Scientist: The target is a restriction endonuclease from Alteromonadales, possibly just one domain, and the binder is a 64-residue minibinder.

Target: MNDSVMLSLEDRFSGIKRWKSGKKVALHKPLLILYVLNQYKYNHRRLFNFEYDICEQLGSLLQLFGSGNKIQNPHYPFWRLKNDSLWEVKLQGSIKLTSSGDASKKQLCETKAEGGFIEPIYNKLINNKSAIDILSQLIVKVYFPKALQPALTEFFEIKVISVAKGLHEETTITQYDCNLIDELISEFEF

Starting binder: SKKEEIREILKEAVKIIKKYAKDDIGISLNYYVNKTLSEMADLIPQTEKNREKLYKFFEKIASQ

In silico complex, binder last:
Amino acid sequence: MNDSVMLSLEDRFSGIKRWKSGKKVALHKPLLILYVLNQYKYNHRRLFNFEYDICEQLGSLLQLFGSGNKIQNPHYPFWRLKNDSLWEVKLQGSIKLTSSGDASKKQLCETKAEGGFIEPIYNKLINNKSAIDILSQLIVKVYFPKALQPALTEFFEIKVISVAKGLHEETTITQYDCNLIDELISEFEF
Amino acid sequence: SKKEEIREILKEAVKIIKKYAKDDIGISLNYYVNKTLSEMADLIPQTEKNREKLYKFFEKIASQ
């Protein structure tokens, strides 16, 4: 893949529309993208069945990396990502949408909905693990807080050569911290 | 002992929370609470009460 094609992909993926409220930014679409990119590294077919390939798997990722909501809504990013010109959803039959234009989990399952990157994007990525890792790194850096970036890089096995910037400082534990830790231990239920 | 193992796990978690506190760790607290509970799965019951106590503890550490 030449550099101009890679830069075009990077531009498209850096402009994803996301829900924002104050300083909070939803991680739902970026997590779906990382999951799909990771699966393409392992030669998954282009289209993912919502019920069997996405619902539980993305729900678990939202639980792991999300803001701690008790209920996970993997159907929202699955449906909404088609509005970013990167994603395609195919249905068997007609679908009922909510008044906001969203598809429910039930409707996605009943229509045997499948989704994935559009063919022009998929064809540039398949059998190109390096391009997938470069794109995955972009998603991590652009859309996720710094505290999650190392965990996401490890979890999704993102391997991009970069110049490591040495950490300037080592964090230390104070006696005050130790006292708070001991207090917490005494408060745990055993 | 169990308490000593818990203390060492919490010390490492505190280092991470303090490292990122100045970068607005808020949305990431859920991840580190879950990770730390998982590391203590055989040491403390995995109840919502224990989770809430750990979450509040990390908030306190982050706000130092």
């Amino acid at each position: 893949m030449n550099d101009s094609v890679m830069l075009s992909l990077e531009d498209r993926f850096s402009g994803i529309k996301r829900w924002k409220s104050g300083k909070k930014v939803a991680l739902h679409k970026p997590l779906l993208i990382l999951y799909v990119l990771n699966q393409y590294k392992y030669n998954h077919r282009r289209l993912f069945n919502f019920e069997y390939d996405i619902c539980e798997q993305l729900g678990s990722l939202l639980q792991l990396f999300g803001s701690g909501n008790k209920i996970q809504n993997p159907h929202y990013p699955f449906w909404r990502l088609k509005n970013d010109s990167l994603w395609e959803v195919k249905l068997q039959g007609s679908i009922k949408l909510t008044s906001s234009g969203d598809a429910s989990k039930k409707q996605l399952c009943e229509t045997k909905a499948e989704g994935g990157f559009i063919e022009p994007i998929y064809n540039k990525l398949i059998n190109n693990k390096s391009a997938i890792d470069i794109l995955s790194q972009l998603i991590v850096k652009v859309y996720f807080p710094k505290a999650l970036q190392p965990a996401l890089t490890e979890f999704f096995e993102i391997k991009v050569i970069s110049v490591a910037k040495g950490l300037h400082e080592e964090t230390t534990i104070t006696q005050y911290d130790c006292n708070l830790i001991d207090e917490l231990i005494s408060e745990f239920e055993f | 002992s169990k308490k000593e193992e818990i203390r060492e796990i919490l010390k490492e978690a505190v280092k991470i929370i303090k490292k990122y506190a100045k970068d607005d760790i808020g949305i990431s607290l859920n991840y580190y609470v879950n990770k730390t509970l998982s590391e203590m799965a055989d040491l403390i019951p995995q109840t919502e009460k224990n989770r809430e106590k750990l979450y509040k503890f990390f908030e306190k550490i982050a706000s130092q």

Where is the site?

Colleague: It spans the target's C-terminal stretch, T171 to F190, and patches at Q63 to G68 and P145 to A151. All structures and binding changes here are computed, not measured. Each trial mutates the best binder so far, the parent sequence.

Scientist: The first trial is M to Y at position 40, where the methionine rests against target F188. Harmful or helpful?

Colleague: Harmful, the predictions say. The tyrosine finds no lasting contact and the binder shifts, perhaps because a rigid ring fits less easily than flexible methionine.

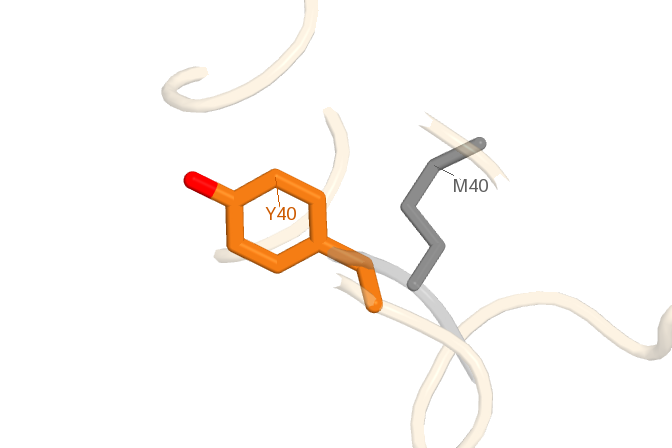
M to Y at position 40, with the old side chain gray and the new orange; target residues, blue in close-ups, are too distant to appear. In every panel, a dashed line is a polar contact in that particular model; only those that persist from model to model count as bonds in the text.

Scientist: Take K to F at position 18 with K to E at position 19. K18 forms a salt bridge with target D177 and hydrogen-bonds to the T172 backbone, while K19 grazes T171. Does affinity rise?

Colleague: No, predicted affinity falls. F18 lies against target T171, I173 and D177, and E19 hydrogen-bonds to T171. Losing K18's polar bonds is a plausible cause, though neither mutation is isolated.

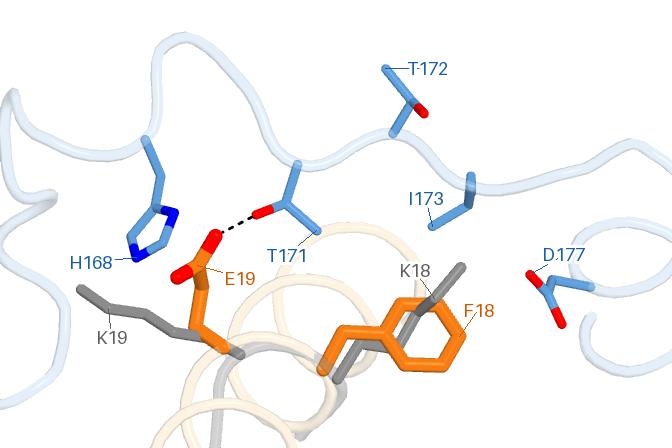
K to F at position 18 and K to E at position 19, near target T171, T172 and D177.

Scientist: Does I to M at position 27 with F to L at position 57 hurt binding? I27 touches target L27, S67 and P145; F57 touches L180, I181 and L184.

Colleague: No, it is predicted to help, and this becomes the parent sequence. M27 keeps P145, L57 keeps L180 and L184, and binder R7 and I61 gain contacts with target I185 and D177. The helices may seat better, but I can't credit either mutation alone.

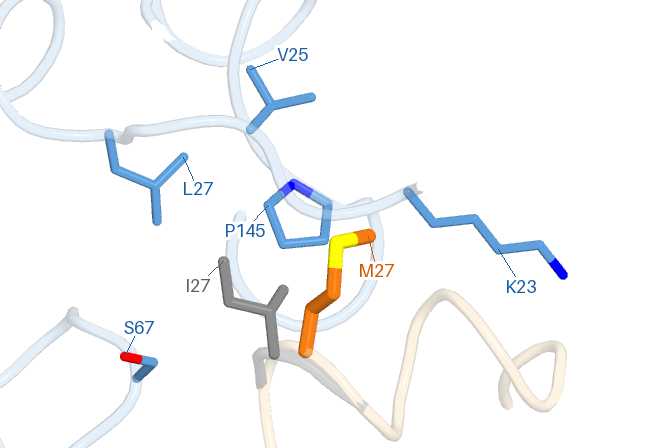
I to M at position 27, near target L27, S67 and P145.

Scientist: Where does Q to V at position 64 stand against the parent sequence? That terminal glutamine leans on target Y176.

Colleague: Level in the predictions, so it isn't kept. Valine only brushes Y176, suggesting that this contact matters little.

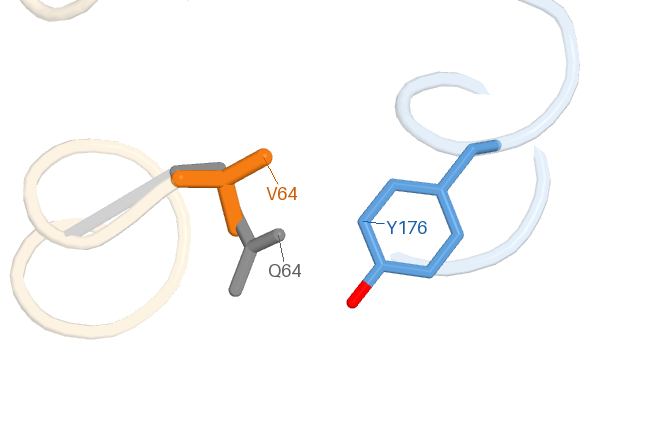
Q to V at position 64, beside target Y176.

Scientist: Give me a verdict on K to H at position 19 with D to Y at position 23. K19 grazes target T171, and binder D23 forms a salt bridge with target K23.

Colleague: Decline, and a large predicted one. H19 meets target L167, Y23 skims E170, and the binder shifts, losing its Y20 contacts with target K146 and A147. The broken charge pair may contribute.

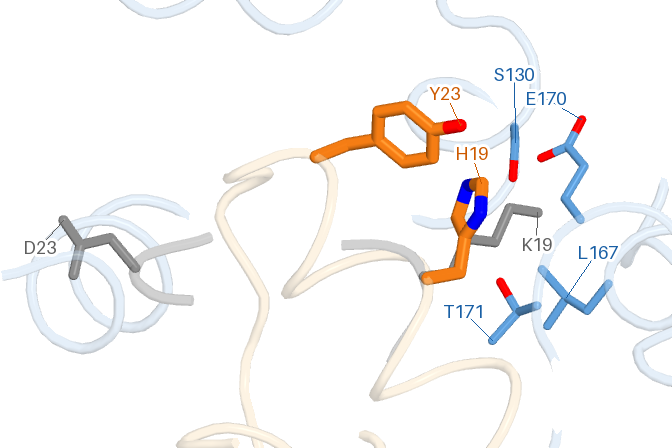
K to H at position 19 and D to Y at position 23, near target L167, E170 and T171.

Scientist: Is D to W at position 24 harmful or helpful? The aspartate sits against target P145 and hydrogen-bonds to the backbone of K146 and A147.

Colleague: Harmful, as modelled. Tryptophan holds no stable contact. A small carboxylate can accept hydrogen bonds from backbone amides, which an indole cannot, and that probably explains the loss.

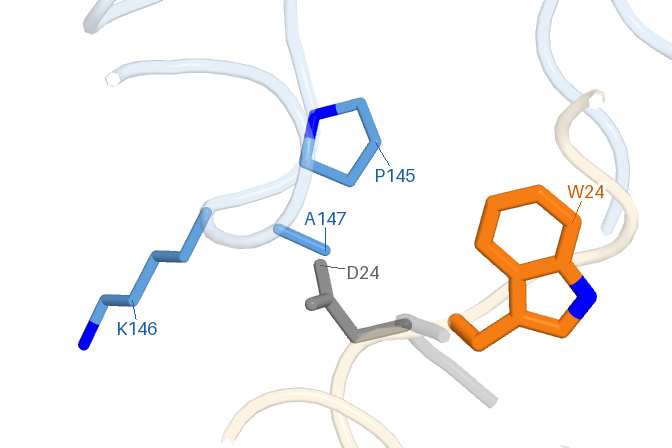
D to W at position 24, by target P145, K146 and A147.

Scientist: Does Y to F at both positions 31 and 32 raise affinity? Y31 nestles among target L64, F65, L148 and A151, and Y32 hydrogen-bonds to the A147 backbone.

Colleague: No, computed affinity drops. Both rings keep their neighbours, but the bond to A147 disappears, as does binder N30's bond to target G66. At least one hydroxyl seems useful, most likely Y32's.

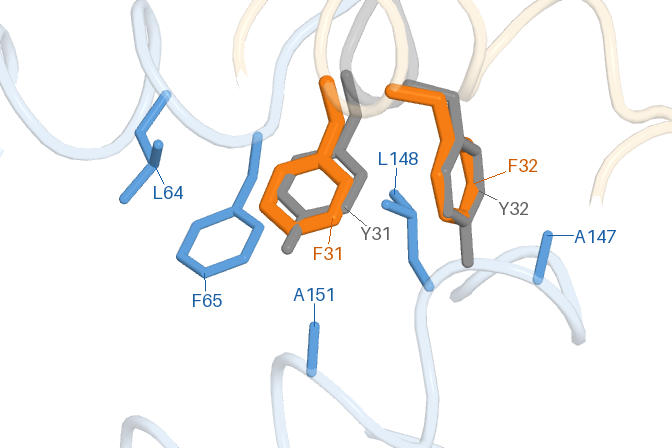
Y to F at positions 31 and 32, near target L64, F65, A147, L148 and A151.

Scientist: Does R to V at position 7 with K to L at position 19 hurt? R7 pairs with target D182 and touches I185, and K19 grazes T171.

Colleague: No, predicted binding is essentially unchanged, and the parent sequence stays. V7 only skims target I181 and I185, and L19 skims E169. The salt bridge looks dispensable, unless the mutations offset each other.

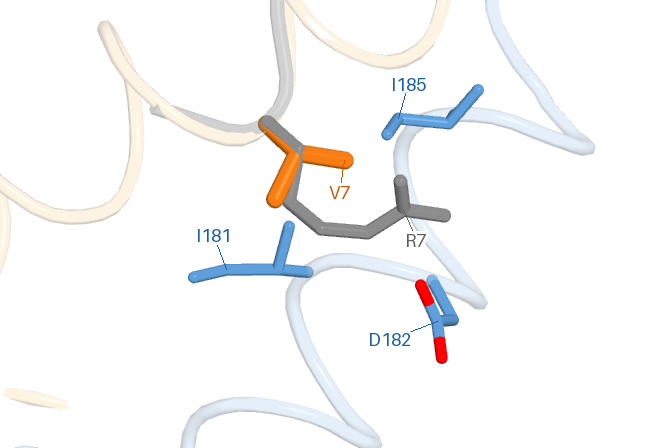
R to V at position 7, near target I181, D182 and I185.

Scientist: Where does K to F at position 53 stand? The lysine hydrogen-bonds to the target's E187 backbone and pairs with E189.

Colleague: Level with the parent sequence in the model, so it isn't adopted. The ring lies against target E187 and F188, perhaps making up for the lost polar bonds.

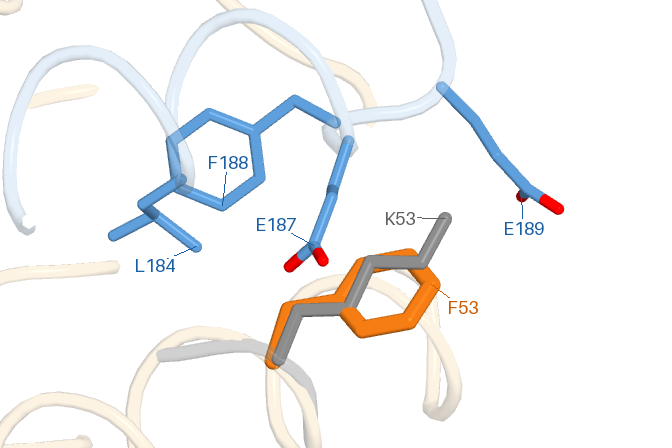
K to F at position 53, beside target E187, F188 and E189.

Scientist: A verdict on I to L at position 25, which only brushes target A147?

Colleague: Decline, by prediction. Leucine brushes A147 too, so the contacts don't explain it.

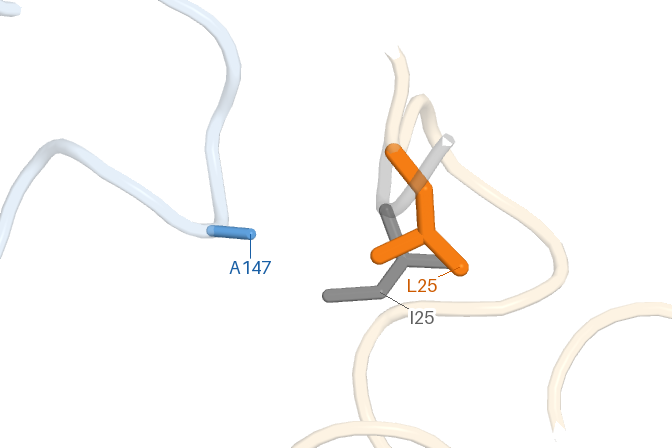
I to L at position 25, near target A147.

Scientist: Is S to Y at position 28 harmful or helpful? The serine sits against target L148.

Colleague: Very harmful, the predictions suggest. Tyrosine reaches target P145 as well as L148, but binder N30 loses its hold on target G66 and S67. The ring probably crowds a tight spot.

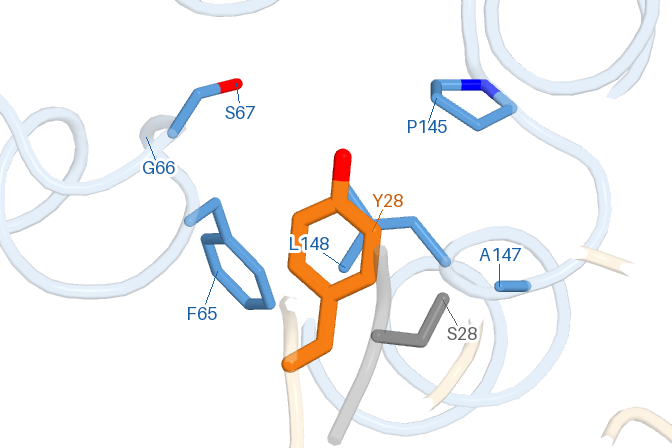
S to Y at position 28, near target G66, S67, P145 and L148.

Scientist: Does L to W at position 10 improve affinity? The leucine lies against target I181, L184 and I185.

Colleague: No, predicted affinity falls sharply. Tryptophan keeps those neighbours and adds F188, but binder M40 loses F188 and R7 loses I185. The extra bulk seems to disturb a patch that leucine already fills.

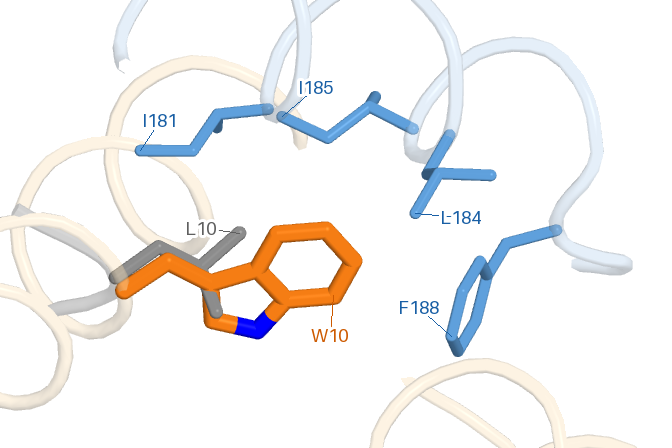
L to W at position 10, among target I181, L184, I185 and F188.

Scientist: Does K to G at position 22 with L to F at position 57 hurt? K22 has no lasting target contact, and L57 touches target L180 and L184.

Colleague: No, modelled binding hardly moves, and neither is kept. G22 also makes no steady contact. F57 regains target I181, while binder R7 and I61 lose I185 and D177. Position 57 appears to accept either hydrophobic residue.

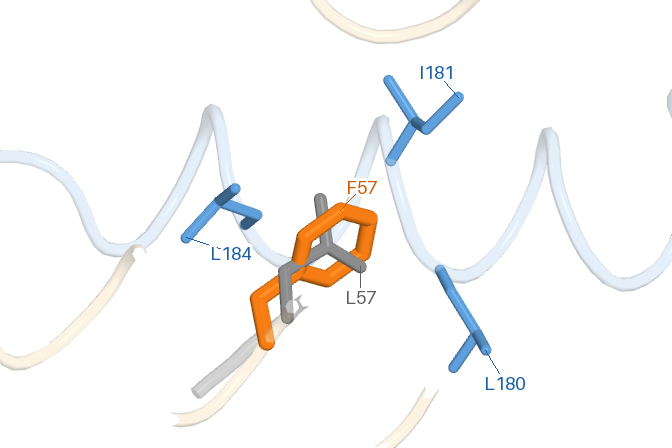
L to F at position 57, against target L180, I181 and L184.

Scientist: Where does Y to K at position 31 stand? That is the ring among target L64, F65, L148 and A151.

Colleague: Far behind the parent sequence, as computed. Lysine makes no stable contact and the binder shifts. This hydrophobic pocket presumably suits a ring much better than a charge.

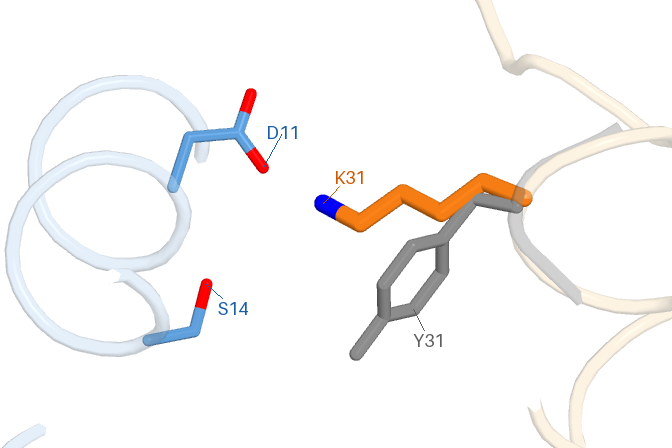
Y to K at position 31, with target D11 and S14 nearby.

Scientist: A verdict on S to M at position 28 with Y to L at position 32? S28 touches target L148, and Y32 bonds to the A147 backbone.

Colleague: Decline, predicted to be steep. M28 touches target A147 instead, L32 loses contact, and binder Y31 loses target L64. Crowding at 28, the missing tyrosine, or both could be responsible.

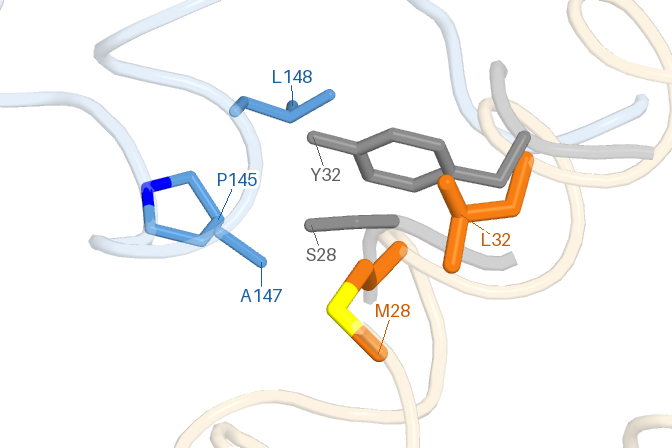
S to M at position 28 and Y to L at position 32, near target P145, A147 and L148.

Scientist: Is S to A at position 28 with I to V at position 44 harmful or helpful? S28 touches target L148, and I44 touches F188 and F190.

Colleague: Helpful, by prediction, so both enter the parent sequence. A28 contacts target A147 and L148, while V44 keeps only F188. Alanine is small, nonpolar and helix-friendly, which may suit this spot, though its effect isn't separated from valine's.

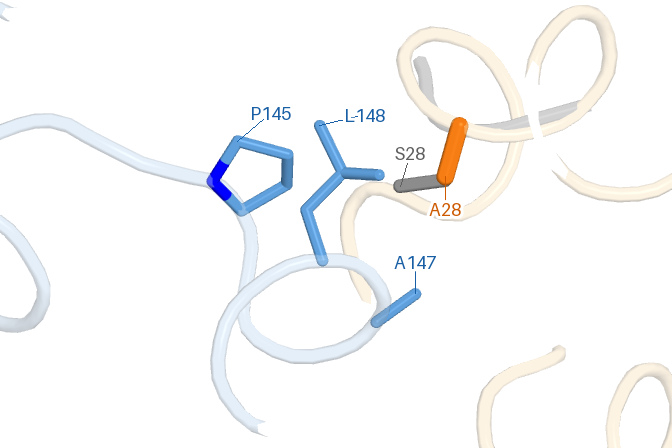
S to A at position 28, near target P145, A147 and L148.

Scientist: Does K to S at position 19 raise affinity? The lysine still just grazes target T171.

Colleague: Yes, predicted affinity improves, and the serine is carried forward. It also only grazes T171, so local contacts don't explain the gain. Binder D24 recovers the bonds to the target's K146 and A147 backbone seen in an earlier parent sequence, hinting at an indirect effect.

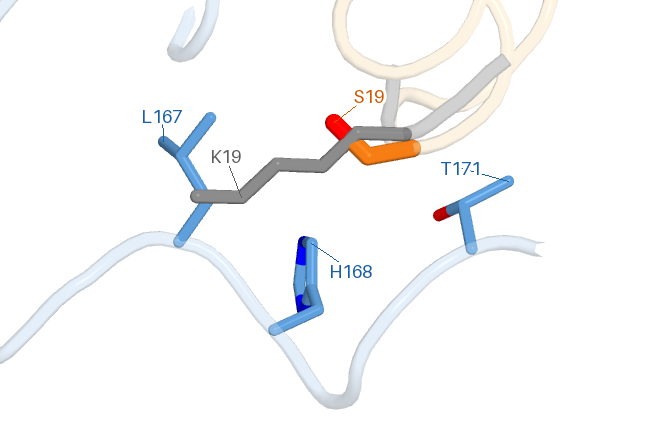
K to S at position 19, near target L167, H168 and T171.

Scientist: Does M to L at position 27 hurt? The methionine rests on target P145.

Colleague: No, computed binding is about the same, so methionine stays. Leucine also meets P145, and either side chain seems able to cover the proline.

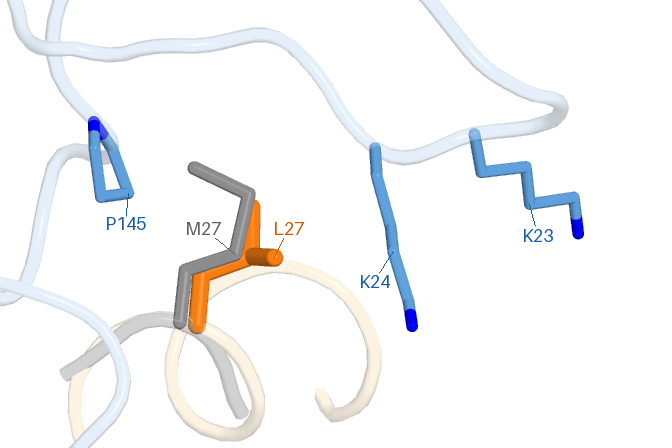
M to L at position 27, near target K23, K24 and P145.

Scientist: Which design is best overall?

Colleague: The one carrying S19, M27, A28, V44 and L57, predicted to bind far better than the start.

Final binder: SKKEEIREILKEAVKIIKSYAKDDIGMALNYYVNKTLSEMADLVPQTEKNREKLYKLFEKIASQ

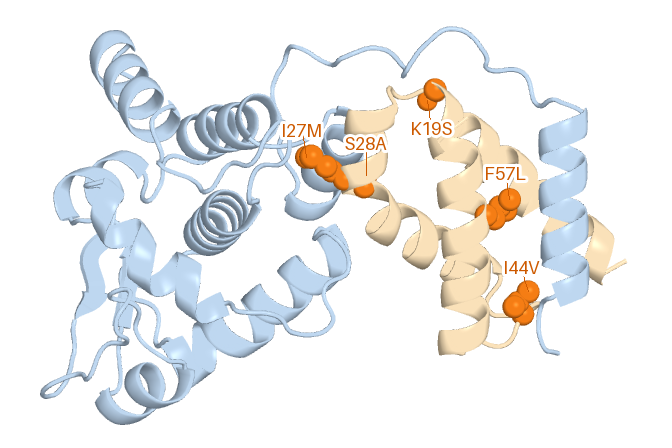
The final complex, with the target pale blue, the binder pale orange and the changed side chains as orange spheres.

Scientist: So what does this target want from a binder?

Colleague: The predictions favor hydrophobic side chains of the right size. On the binder, that means leucine at 10 and leucine or phenylalanine at 57 against the target's L180 to I185 stretch, methionine at 40 against F188, and tyrosine at 31 in the pocket by L64 and F65. Position 27 takes methionine or leucine, and 28 does best small.

They also favor keeping binder D24, N30 and Y32, which bond to the target's backbone, and probably the charge pairs of K18 and D23, though those only change alongside other mutations. Serine at 19 and isoleucine at 25 are preferred for unclear reasons, while 7, 53 and 64 look tolerant. Avoid a charge at 31 and bulky rings at 10, 24, 28 or 40, even where they add contacts.